Scientist: What is the target?

Colleague: It is VapC, a bacterial ribonuclease of the kind found in toxin–antitoxin systems. The binding site spans helices, strands and loops, mixing hydrophobic side chains with charged ones.

Scientist: The target sequence is MKLKLLADSSVWIEHLRKADDELSRALGAKQIYVHQAVIGELACGTLARRAEVLTRLMHLSELPDATFGELLALIDRRKLWGRGLSWVDVQLLGAALLAGAKVWTHDRPLRRVAQELGVDYEGPD

The starting design, an 89-residue minibinder, is SNDMTESEQIFLAALKALLNGEVSSEELKEALSSFFGISLEEFFDIFGDVALDAIVRNGAKTLKDNGVDVDKDVLKEKLKAKGVTDELN

Predicted starting complex, target first:
Amino acid sequence: MKLKLLADSSVWIEHLRKADDELSRALGAKQIYVHQAVIGELACGTLARRAEVLTRLMHLSELPDATFGELLALIDRRKLWGRGLSWVDVQLLGAALLAGAKVWTHDRPLRRVAQELGVDYEGPD
Amino acid sequence: SNDMTESEQIFLAALKALLNGEVSSEELKEALSSFFGISLEEFFDIFGDVALDAIVRNGAKTLKDNGVDVDKDVLKEKLKAKGVTDELN
């Protein structure tokens, strides 16, 4: 069965810092999707080969996005406030839930919530 | 040529069968759960009152991407008739 993986900034930063065989394989298998909010978050940081990296990210497939109202419902009903999640994290969780995708992250607060919601990807960490 | 996952293919087939009146409530609910990767009950617990509209939006897009243009209000009523909103209440 094919997976749809939605990687957060922590996964992308690690891959860009050193070659990550798992992410490279998933990219080749067309399992990796990107969220615009993650691209924006990465663009605010320091990137080696910045123009090339951002161009490649902009060419990756995107998933249908959650609406603002759906994201607020998610936060309210699952009590996600005060748990160390950024707005970008919530957007990833919402997109993953709506698209049947899994969230891949090295961030422990995000991974824990993704696990609670049943949308976590069990990466090597 | 196959850009769709197995669960997406099952979801598309269930939506087409729904439009033709050829899917059971059980088959449709299984296809939805398989597509989202969580139970339909959990999906409605997460999204509450906006869950049905989210399903309609995703379903209409899936159909349109595969050459089937459907009125979202028609899709919504067919989903309701199959008991999809029973999980809300």

How do they fit together?

Colleague: Every structure and outcome here is a prediction, with no binding measurements behind it. The binder's F35, F36, F43, I46 and F47 cover a hydrophobic patch around the target's L97, L98, A99 and L117. Nearby, the binder's E42 and D45 pair with target R78, and its R57 pairs with target E70. The binder's N-terminal region lies by the target's K2 and K4.

Scientist: What does E8→D do in the binder's first helix?

Colleague: It gives a predicted gain and becomes the baseline. Glutamate both rests against the target's K4 and forms a salt bridge with it, while aspartate keeps only the bridge. The shorter side chain may hold that charge pair with less flexibility to give up.

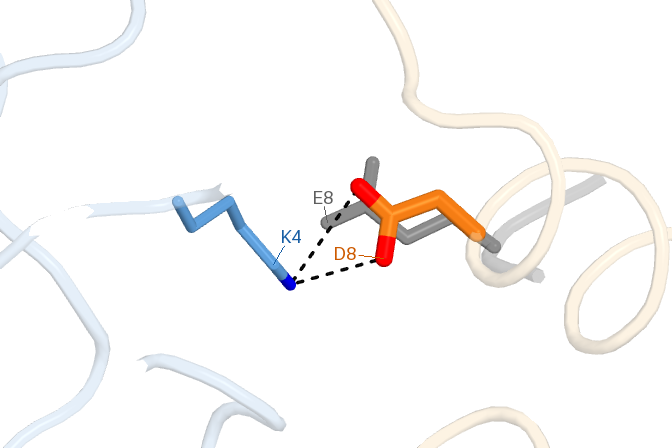
E8→D beside target K4, with the old side chain in gray, the new one in orange and target residues in blue. The close-ups each come from a single predicted structure, whose polar contacts are dashed; the text goes by what most predictions agree on, which may be fewer bonds.

Scientist: And I46→E, in the third helix?

Colleague: That is predicted to impair binding, so I46 stays. Isoleucine lies against the target's R78, L97 and L117. Glutamate keeps those neighbours, reaches L74 and adds a salt bridge to R78. Burying a charge among leucines probably costs more than the bridge repays.

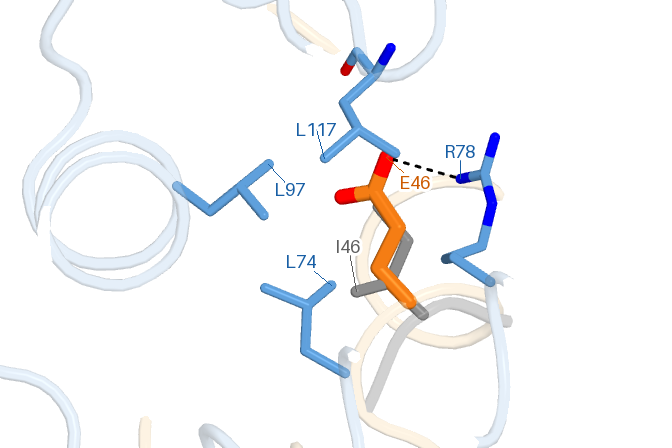
I46→E among target L74, R78, L97 and L117.

Scientist: How does F35→L fare, in the second helix?

Colleague: It is about level by the score, and the baseline keeps F35. The ring sits against the target's A99, whereas leucine only grazes A99 and G100. That particular ring contact seems to contribute little.

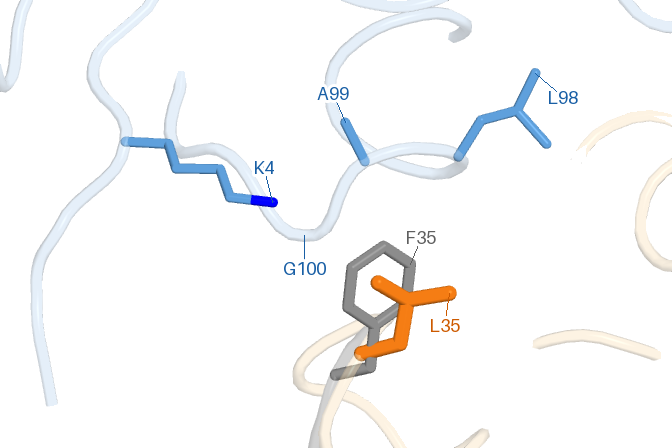
F35→L near target K4, L98, A99 and G100.

Scientist: What about K61→H, in the fourth helix?

Colleague: Predicted binding is essentially unchanged, and K61 stays. In this baseline the lysine has no consistent partner on the target, and histidine just brushes P64, so little is given up or added.

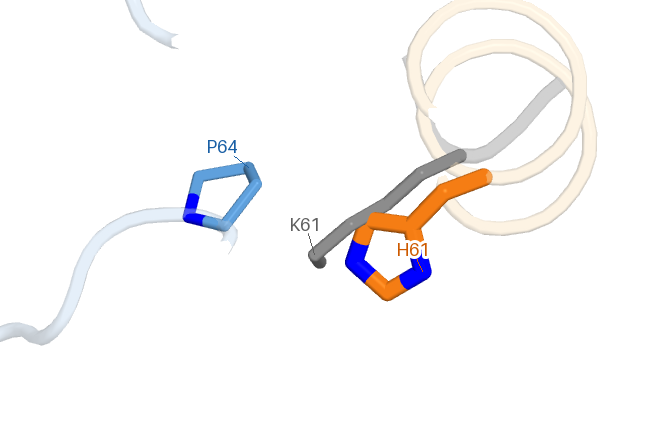
K61→H near target P64.

Scientist: Does D3→E, in the binder's N-terminal loop, make a difference?

Colleague: The modelled interface improves, and this replacement joins D8 in the baseline. Aspartate's salt bridge to target K30 disappears, and glutamate only skims K2 and Y33. However, the binder's neighbouring N2 gains hydrogen bonds to the backbone of target K30 and I32, along with contact with Y33. The benefit plausibly comes from the loop settling differently and engaging N2.

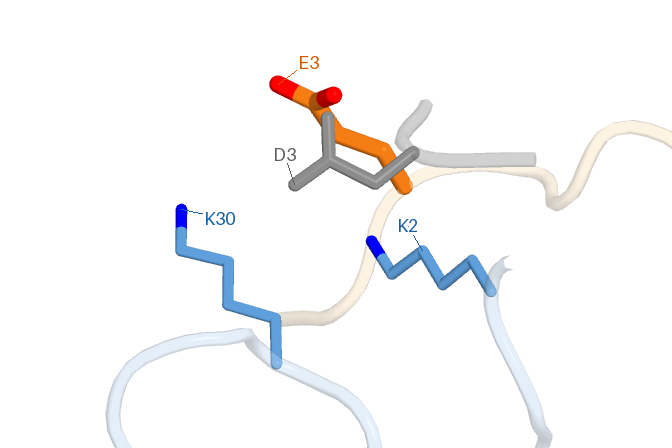
D3→E near target K2 and K30.

Scientist: What happens with D45→Q, in the third helix?

Colleague: This design is expected to be a weaker binder, so we keep D45. Both residues make a backbone hydrogen bond to the target's R77, but neutral glutamine cannot retain aspartate's salt bridge to R78. That suggests the negative charge is useful beside these arginines.

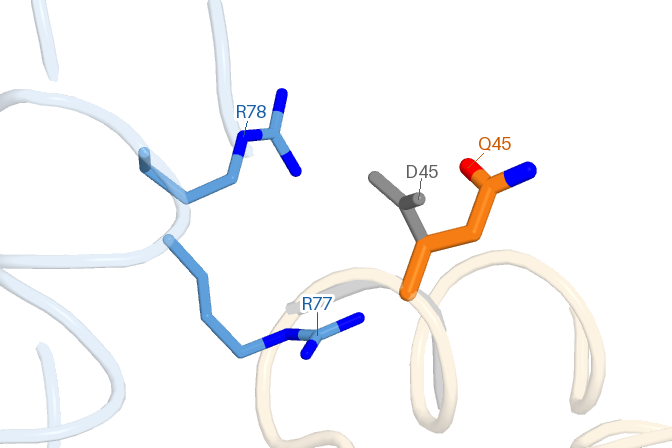
D45→Q beside target R77 and R78.

Scientist: And F36→W, in the second helix?

Colleague: It is inferior by the score and is set aside. Phenylalanine nestles against target L98, while tryptophan makes only glancing contact with L97, L98, G100 and K102. Elsewhere, binder A54 gains contact with target E70, and binder N2 loses its packing against target S61. The larger ring apparently fits less snugly.

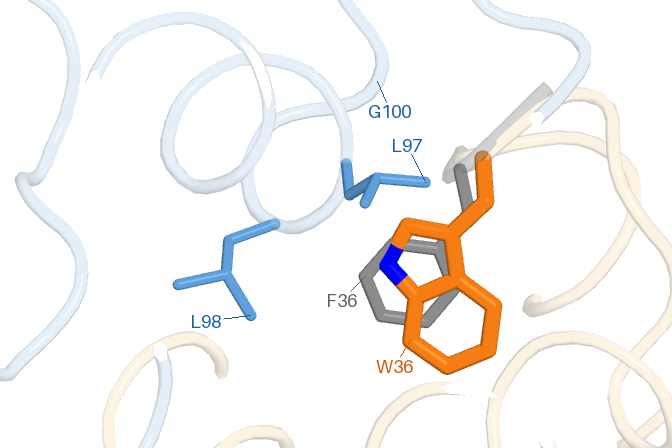
F36→W near target L97, L98 and G100.

Scientist: What comes of R57→L, in the fourth helix?

Colleague: A large predicted loss, which leaves the baseline as it is. Arginine forms a salt bridge with target E70 and a hydrogen bond to the backbone of D65. Leucine's side chain can do neither, which is a likely cause. The variant cannot be placed reliably on the target, so its own contacts are unknown.

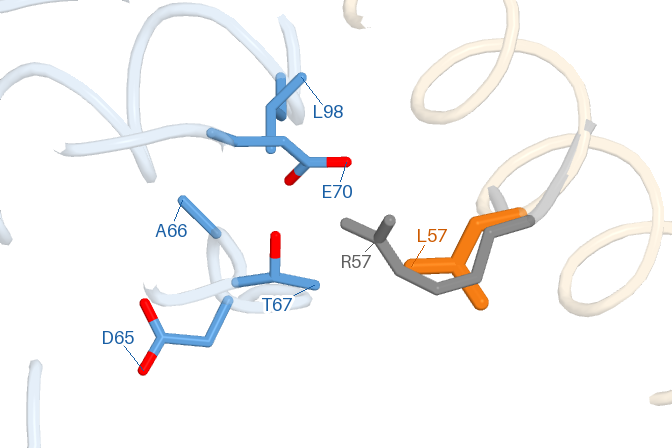
R57→L laid onto the earlier design's pose, with target D65, A66, T67, E70 and L98.

Scientist: What about the next residue along, with N58→M?

Colleague: It is predicted to improve binding and enters the baseline alongside E3 and D8. Asparagine donates a hydrogen bond to the backbone of target L98. Methionine gives that up and lies against both P64 and L98. The binder's A54 also gains contact with target E70, and its R57 with T67. A flexible, nonpolar side chain seems to suit the space between proline and leucine better than an amide does.

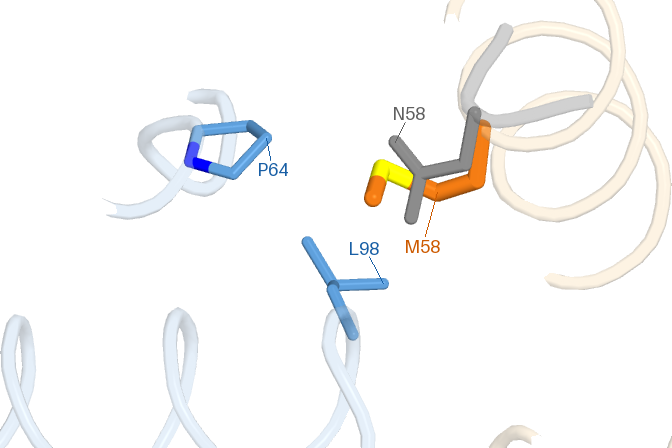
N58→M beside target P64 and L98.

Scientist: How does N2→F turn out, back in the N-terminal loop?

Colleague: The modelled interface deteriorates, so N2 remains. Asparagine hydrogen bonds to the backbone of target K30 and I32, makes a backbone hydrogen bond with S61, and lies against K30, Y33 and S61. Phenylalanine retains only the Y33 contact. An aromatic neighbour for the tyrosine appears to be poor compensation for that polar network.

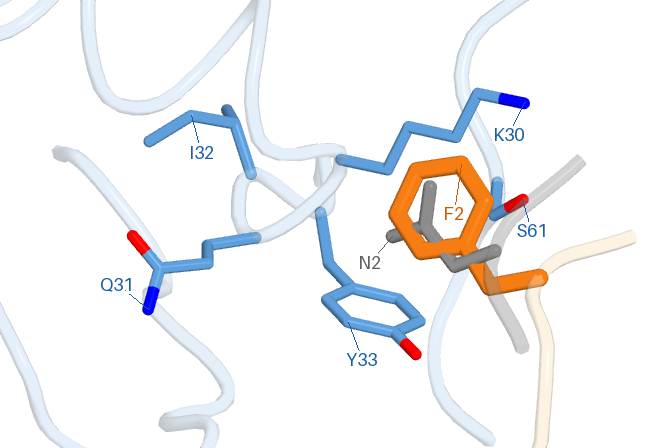
N2→F near target K30, Q31, I32, Y33 and S61.

Scientist: And A54→Y, in the fourth helix?

Colleague: That design is expected to be a far weaker binder, and A54 is kept. Alanine's methyl group sits against target E70. With tyrosine, no trustworthy arrangement of the complex emerges. My inference is that the ring has no room where the helix runs so close to the target.

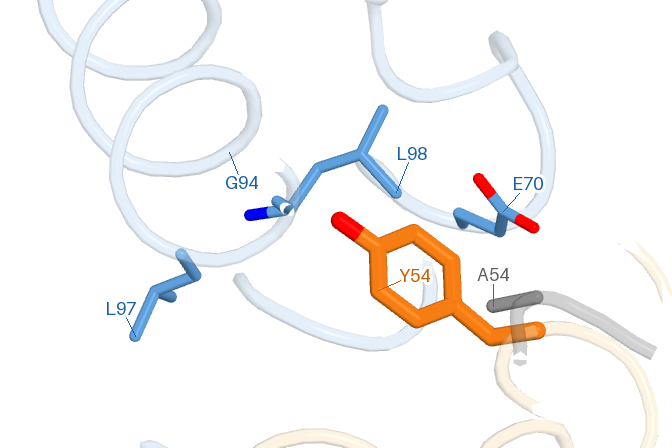
A54→Y with target E70, G94, L97 and L98.

Scientist: What does F47→R do in the third helix?

Colleague: It is predicted to impair binding severely and is not carried forward. Phenylalanine fits against the target's E70, L97 and L98. Arginine could in principle pair with E70, but the variant's placement is too uncertain to assign contacts. Most likely, putting a charge in place of the ring disrupts the hydrophobic centre of the interface.

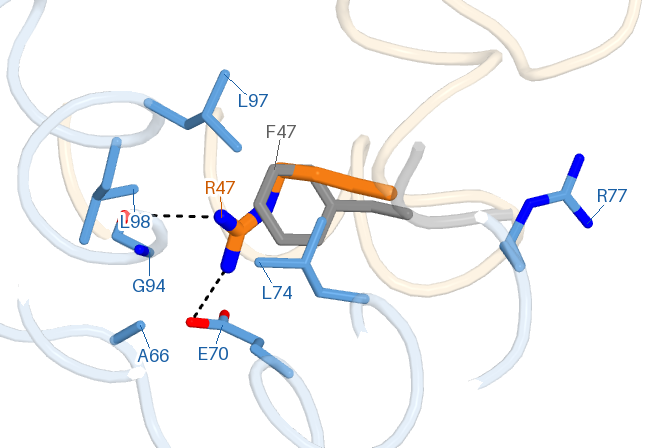
F47→R with target A66, E70, L74, R77, L97 and L98.

Scientist: What about I46→T, just beside it?

Colleague: There is no clear predicted gain or loss, so isoleucine stays. Threonine gives up the contacts with target L97 and L117, but still touches R78 and adds a hydrogen bond to it. Meanwhile, binder D45 loses its salt bridge to R78, and binder T5 gains contact with target K2. These changes may roughly cancel. Taken with the glutamate result, this suggests that position 46 accepts a small polar group more readily than a negative charge.

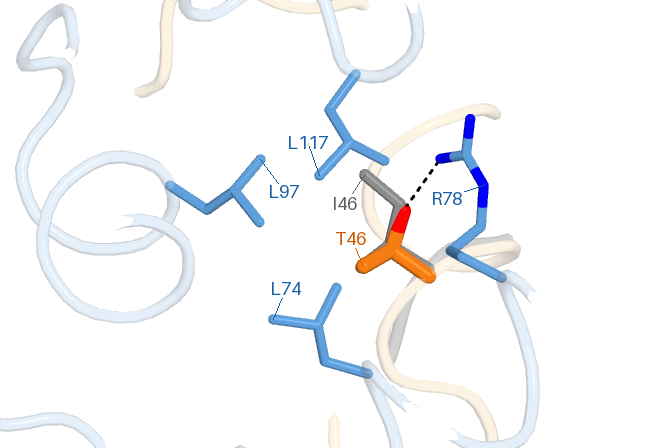
I46→T among target L74, R78, L97 and L117.

Scientist: How does R57→H compare with the baseline?

Colleague: It is inferior by the score, and R57 is retained. Histidine hydrogen bonds to target E70, but lacks arginine's salt bridge, its bond to the D65 backbone and its contact with T67. The binder's F35 and V50 also lose touch with target A99 and E70, respectively, although its T5 picks up K2. Keeping a polar link may explain why the loss is milder than with leucine, but arginine's reach and charge both seem valuable.

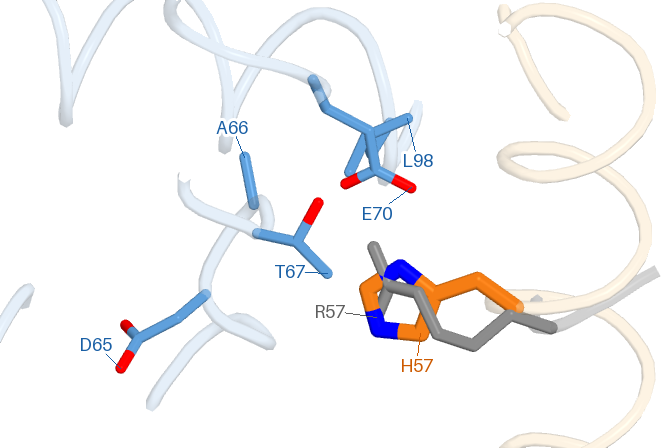
R57→H near target D65, A66, T67, E70 and L98.

Scientist: And K61→Y, further along that helix?

Colleague: The modelled interface is about as good as before, and K61 stays. In the current baseline, lysine rests against target P64, and tyrosine does the same. As with histidine, a ring offers no evident advantage here.

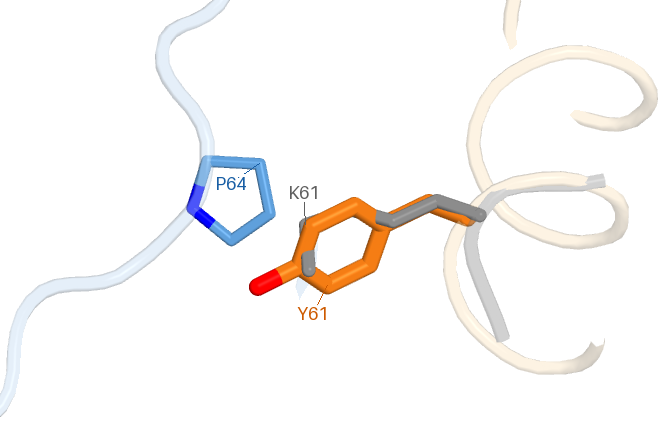
K61→Y beside target P64.

Scientist: What is the result of F36→M?

Colleague: A predicted loss, so F36 is kept. Methionine loses the ring's contact with target L98 and only brushes L97 and G100. Since tryptophan also falls short, this position seems to need phenylalanine's shape as well as its hydrophobicity.

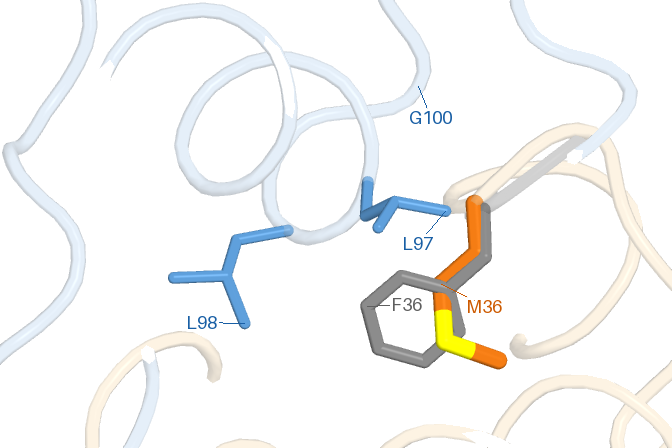
F36→M near target L97, L98 and G100.

Scientist: Which design is best overall?

Colleague: The one with D3→E + E8→D + N58→M. It is expected to be a far stronger binder than the starting design, and its interface is predicted with confidence.

Its sequence is SNEMTESDQIFLAALKALLNGEVSSEELKEALSSFFGISLEEFFDIFGDVALDAIVRMGAKTLKDNGVDVDKDVLKEKLKAKGVTDELN

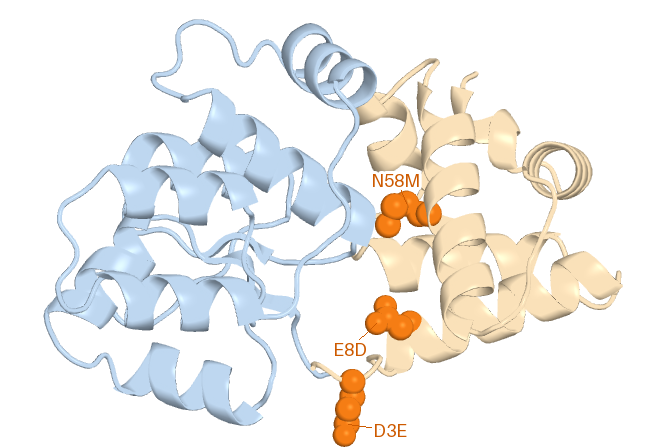
The final complex, with the target in pale blue, the binder in pale orange and the side chains that differ from the start as orange spheres.

Scientist: So what does this target want from a binder?

Colleague: The predictions favor a closely fitted hydrophobic centre over the target's L97 and L98, with phenylalanines at binder positions 36 and 47 and methionine at 58. The binder's F43 also covers L98, though its contribution is not tested separately.

Around that centre, they favor matched charges: binder R57 reaching target E70 and the D65 backbone, binder D45 facing target R78, and binder D8 pairing with target K4. In the binder's N-terminal loop, they favor asparagine at 2 to hydrogen bond with the target backbone, supported by glutamate at 3. Binder position 54 does best kept small, while 35 tolerates leucine, 46 threonine, and 61 histidine or tyrosine.

They argue against glutamate at binder position 46, arginine at 47, a bulky ring at 54 or 2, tryptophan or methionine at 36, and removing the charge at 45 or 57.